The target was a ferredoxin from Pseudomonadota, one of the small iron-sulfur proteins that carry electrons. Its binding site consisted of two cysteine-containing loops and the helical turns beside them. Nothing described here was measured: the structures and the outcomes alike are predictions.

Target sequence: MAYKIIASQCTVCGACEFECPNAAIRLKNDMYIIDPKKCTECEGHFDTPQCAVVCPVENTCVPA

Starting minibinder sequence: SPHISAAAFKLFHRKGMRAILRLIRSGKPNENYEDEIDEALADFPEDIAKVFARALRKIIREGRGTVARASRVMRRTMRRILRAQ

One side of the site ran from the target's Ser8 to Glu19 and included the aromatic ring of Phe18; the other ran from Ala52 to Glu58. The 85-residue binder met them with its first and fourth helices. Each variant carried a single edit and was compared with the parent, meaning the best design up to that point.

The first variant had alanine in place of Ser71, a fourth-helix residue that lay against the target's Val54 and hydrogen-bonded to the backbone of Val54 and Cys55. It was predicted to impair binding severely. No reliable complex emerged, so although alanine lacks serine's hydroxyl, the failure could not be pinned on the lost bonds.

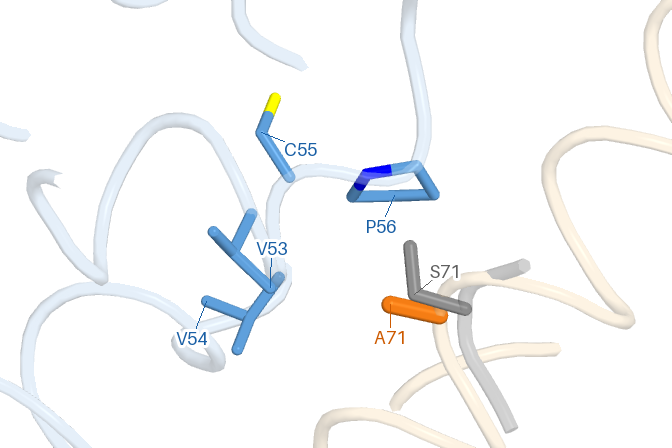
Alanine (orange) in place of the binder's Ser71 (gray), with the target's Val54, Cys55 and Pro56 in blue. Throughout, dashed lines are the polar contacts of just the one model drawn; only those that persist from model to model count as bonds in the text.

On the first helix, valine was tried in place of Ile24, which rested on the target's Phe18. Predicted binding fell sharply, and the binder could not be placed with confidence. Valine is one carbon shorter and may have reached the ring less well.

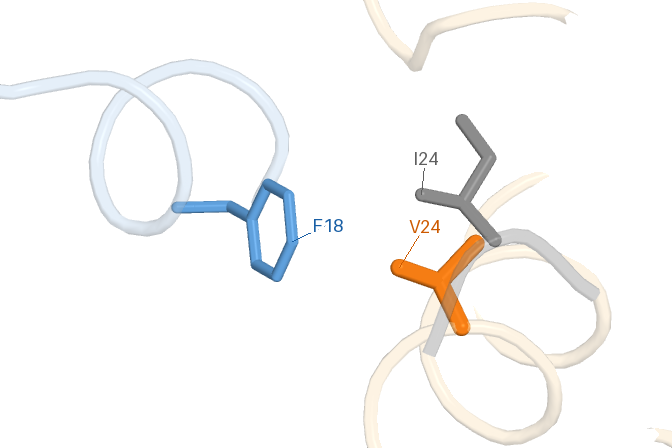
Valine in place of Ile24, beside the target's Phe18.

Next came glutamine in place of Arg14, a first-helix residue that touched the target's Thr11 and hydrogen-bonded to its backbone. This edit was predicted to improve binding greatly, and the variant became the parent. Glutamine made the same contacts, so they did not explain the gain. Possibly a shorter, neutral side chain supplied the bond with less flexibility to lose and no charge to accommodate.

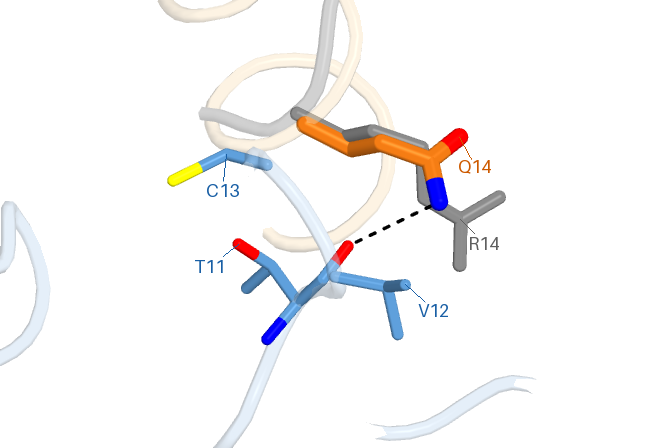
Glutamine in place of Arg14, near the target's Thr11, Val12 and Cys13.

Isoleucine then went in place of Met17, which reached from the first helix to both target loops, touching Cys13, Ala15 and Pro56. A large loss of binding was predicted. Isoleucine kept those partners, but the binder's Leu21 lost touch with Ala15. Branching close to the backbone may have fitted this space less well than methionine's slender chain.

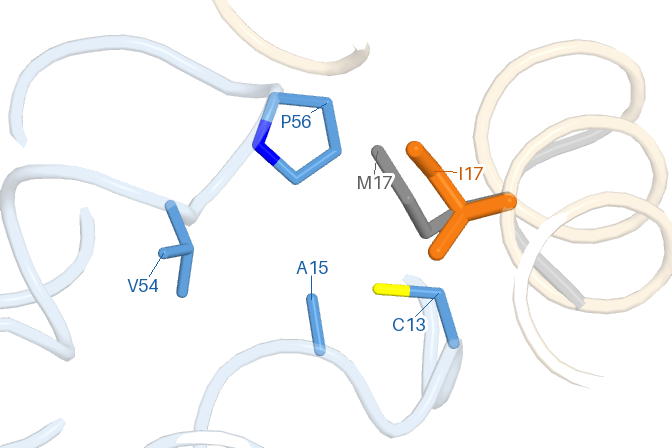
Isoleucine in place of Met17, among the target's Cys13, Ala15 and Pro56.

One turn along, alanine stood in place of Leu21, which covered the target's Gly14, Ala15 and Phe18. The edit was predicted to impair binding heavily, and it left no trustworthy arrangement of the two proteins. A lone methyl group probably could not cover the nonpolar patch that leucine had buried.

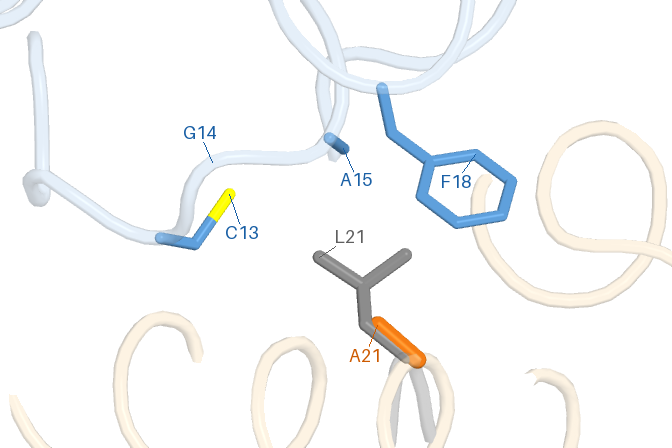
Alanine in place of Leu21, laid onto the parent's pose beside the target's Gly14, Ala15 and Phe18.

Alanine in place of Ser71 was tried again, now in the parent carrying Gln14, where serine still touched the target's Val54 and bonded to the backbone of Val54 and Cys55. This time it was predicted to improve binding, and it was carried forward. Alanine kept only the contact with Val54, so the hydrogen bonds were dispensable here, and its nonpolar, helix-favoring character may have helped. The two attempts differed only at position 14, showing that an edit's predicted effect can depend on the rest of the design.

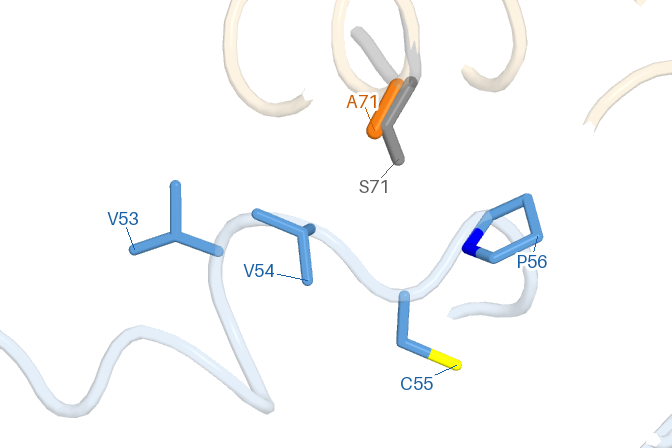
Alanine in place of Ser71 in the Gln14 design, near the target's Val54 and Cys55.

Further along the fourth helix, tyrosine was put in place of Arg79, the salt-bridge partner of the target's Glu58. Binding was predicted to suffer badly. No dependable complex was obtained, but losing the charge pair was a plausible cause, since neutral tyrosine cannot offset a carboxylate.

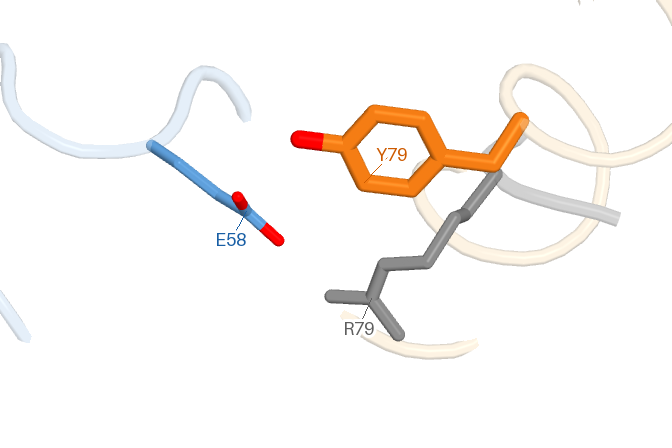
Tyrosine in place of Arg79, laid onto the parent's pose opposite the target's Glu58.

Another variant had leucine in place of Ala68, a fourth-helix residue that only grazed the target's Val53 and Val54. The prediction was a steep drop in binding. Leucine did settle against Val53, but an added contact need not be a benefit: its bulk may have kept the helix from seating properly.

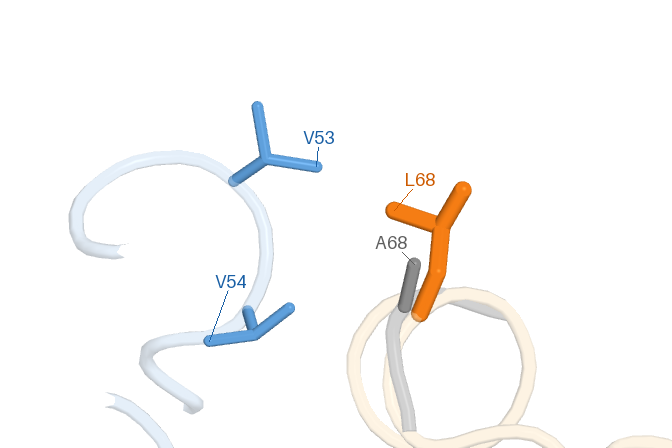
Leucine in place of Ala68, next to the target's Val53 and Val54.

Tyrosine in place of Met17 changed the residue lying among the target's Cys13, Ala15 and Pro56. It was predicted to impair binding strongly. The ring touched Cys13 and Pro56 but not Ala15, and the binder's Arg18 gained a hydrogen bond to the backbone of Cys13. Meanwhile, the binder's His13, Gln14 and Leu21 lost their packing against the target's Val57, Thr11 and Gly14, respectively. Such scattered changes suggested that the rigid ring had nudged the first helix out of position.

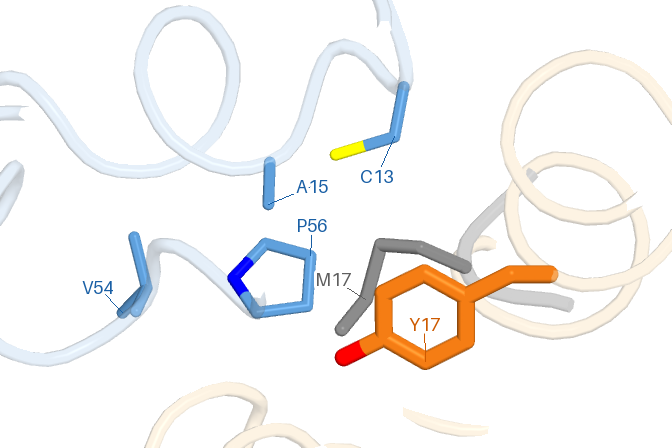
Tyrosine in place of Met17, among the target's Cys13, Ala15 and Pro56.

Glutamate in place of Lys10 reversed the charge of a first-helix residue that just brushed the target's Ser8 and Thr11. Predicted binding was essentially unchanged, and the parent was retained. Glutamate made only glancing contact with Thr11, so this position was probably too peripheral for its charge to matter much.

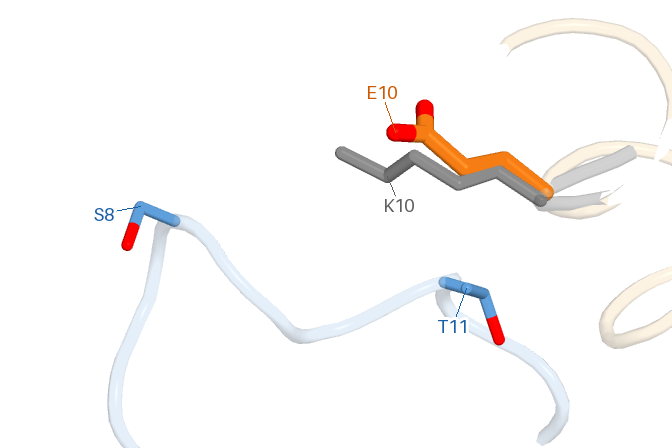
Glutamate in place of Lys10, near the target's Ser8 and Thr11.

The following variant carried methionine in place of Gln14, which lay against the target's Thr11 and hydrogen-bonded to its backbone. Binding was predicted to be much weaker. Methionine preserved the packing but not the bond. As the two side chains are similar in size, the polar amide was likely what mattered.

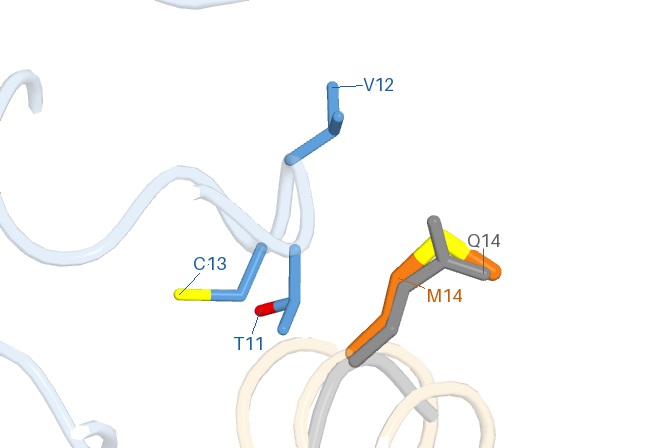
Methionine in place of Gln14, near the target's Thr11, Val12 and Cys13.

Asparagine was then tested in place of Val67, a fourth-helix residue nestled among the target's Phe18, Glu19 and Val54. It was predicted to impair binding greatly, with no credible binding geometry to inspect. An amide would probably pay to shed its water between phenylalanine and valine, and asparagine is also a poor helix former.

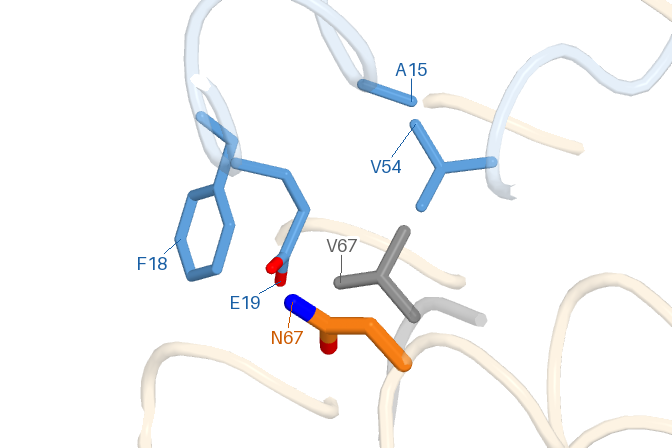
Asparagine in place of Val67, laid onto the parent's pose among the target's Phe18, Glu19 and Val54.

Lysine in place of Ala68 revisited the position skimming the target's Val53 and Val54. A major loss of binding was predicted. Like leucine, lysine came to rest on Val53. With both a nonpolar and a charged replacement faring poorly, size seemed the likelier problem.

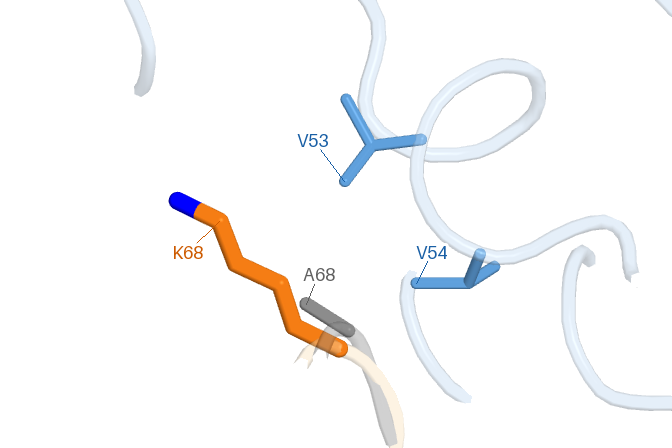
Lysine in place of Ala68, next to the target's Val53 and Val54.

Lysine also went in place of Arg75, which in this parent reached from the fourth helix to hydrogen-bond with the target's backbone at Val53 and Cys55 while lying against Pro56 and Glu58. The edit was predicted to weaken binding considerably. Lysine kept all these contacts and added a backbone bond to Ala52, so the contacts did not account for the result. Arginine's broad, flat guanidinium group may have matched the loop better than a compact amine.

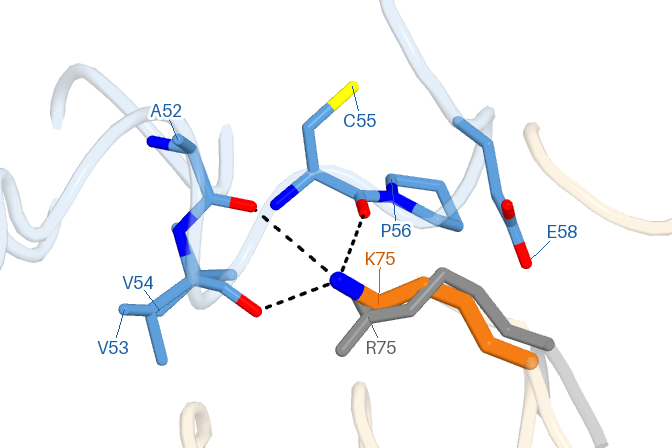
Lysine in place of Arg75, beside the target's Ala52, Val53, Cys55, Pro56 and Glu58.

Valine in place of Ala71 enlarged the side chain resting on the target's Val54. This was predicted to impair binding severely, and the complex could not be modelled reliably. Two extra methyl groups may have crowded a spot where the helix ran close to the target's backbone.

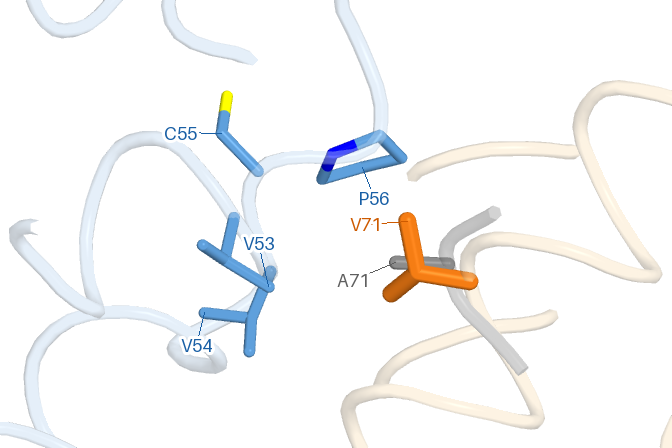
Valine in place of Ala71, near the target's Val54 and Cys55.

Tyrosine was tried in place of Gln14, the residue touching the target's Thr11 and bonded to its backbone. Predicted binding declined steeply. The ring spread across Thr11, Val12 and Cys13, but the bond to Thr11 disappeared, as did the one from the binder's Arg18 to the backbone of Val12. Wider packing apparently could not compensate for the lost hydrogen bonds.

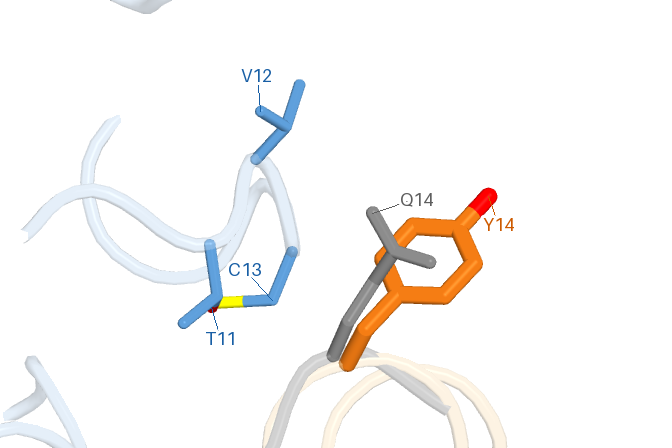
Tyrosine in place of Gln14, beside the target's Thr11, Val12 and Cys13.

Glutamine in place of His13 altered a first-helix residue that contacted the target's Thr11, Pro56 and Val57. It was predicted to improve binding, and the edit was kept. Glutamine touched only Pro56 but now hydrogen-bonded to its backbone, while the binder's Met17 lost contact with Ala15. The new bond plausibly outweighed the reduced packing.

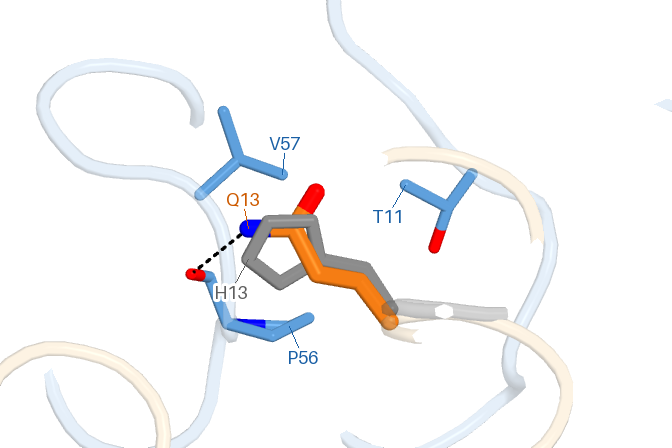
Glutamine in place of His13, near the target's Thr11, Pro56 and Val57.

The best design overall therefore combined Gln13, Gln14 and Ala71. It was predicted to bind far better than the starting design, with a confidently modelled interface.

Final minibinder sequence: SPHISAAAFKLFQQKGMRAILRLIRSGKPNENYEDEIDEALADFPEDIAKVFARALRKIIREGRGTVARAARVMRRTMRRILRAQ

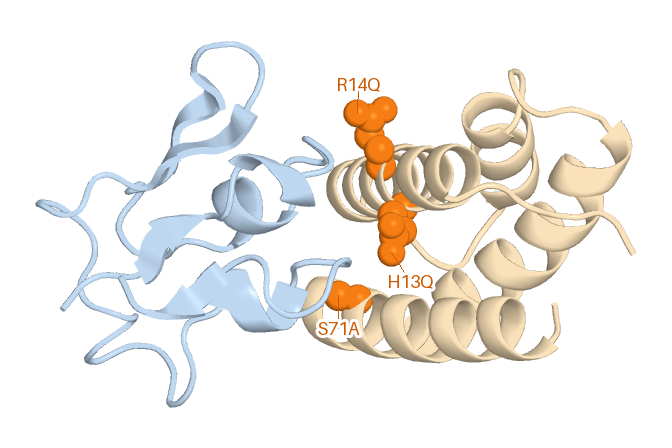
The whole final complex, with the target in pale blue, the binder in pale orange and the side chains that differ from the start as orange spheres.

Against this ferredoxin, the predictions favored a closely fitted nonpolar center bordered by hydrogen bonds to the target's loop backbone. On the binder, the center called for slender methionine at 17, over the target's Cys13 and Pro56, and for Leu21, Ile24 and Val67 around the target's Phe18. The binder's Arg25 and Met74 also lay on Phe18 and Pro56, respectively, but were never varied. Facing the target's Val53 and Val54, small side chains did best: alanine at 68, and alanine at 71 once Gln14 was present.

At the border, the predictions favored glutamines at binder positions 13 and 14, bonded to the backbone of the target's Pro56 and Thr11, alongside the untested Arg18 bonded to Val12. Arginine was preferred at 75 for the loop around Cys55, and at 79 for Glu58. Position 10 accepted either charge, although its lysine bonded to the backbone of Ser8 in the final model.

The predictions argued against shrinking positions 21 or 24, making 67 polar, enlarging 68 or 71, putting a branched or aromatic residue at 17, removing the hydrogen-bonding group at 14 or the charge at 79, and treating lysine as equivalent to arginine at 75.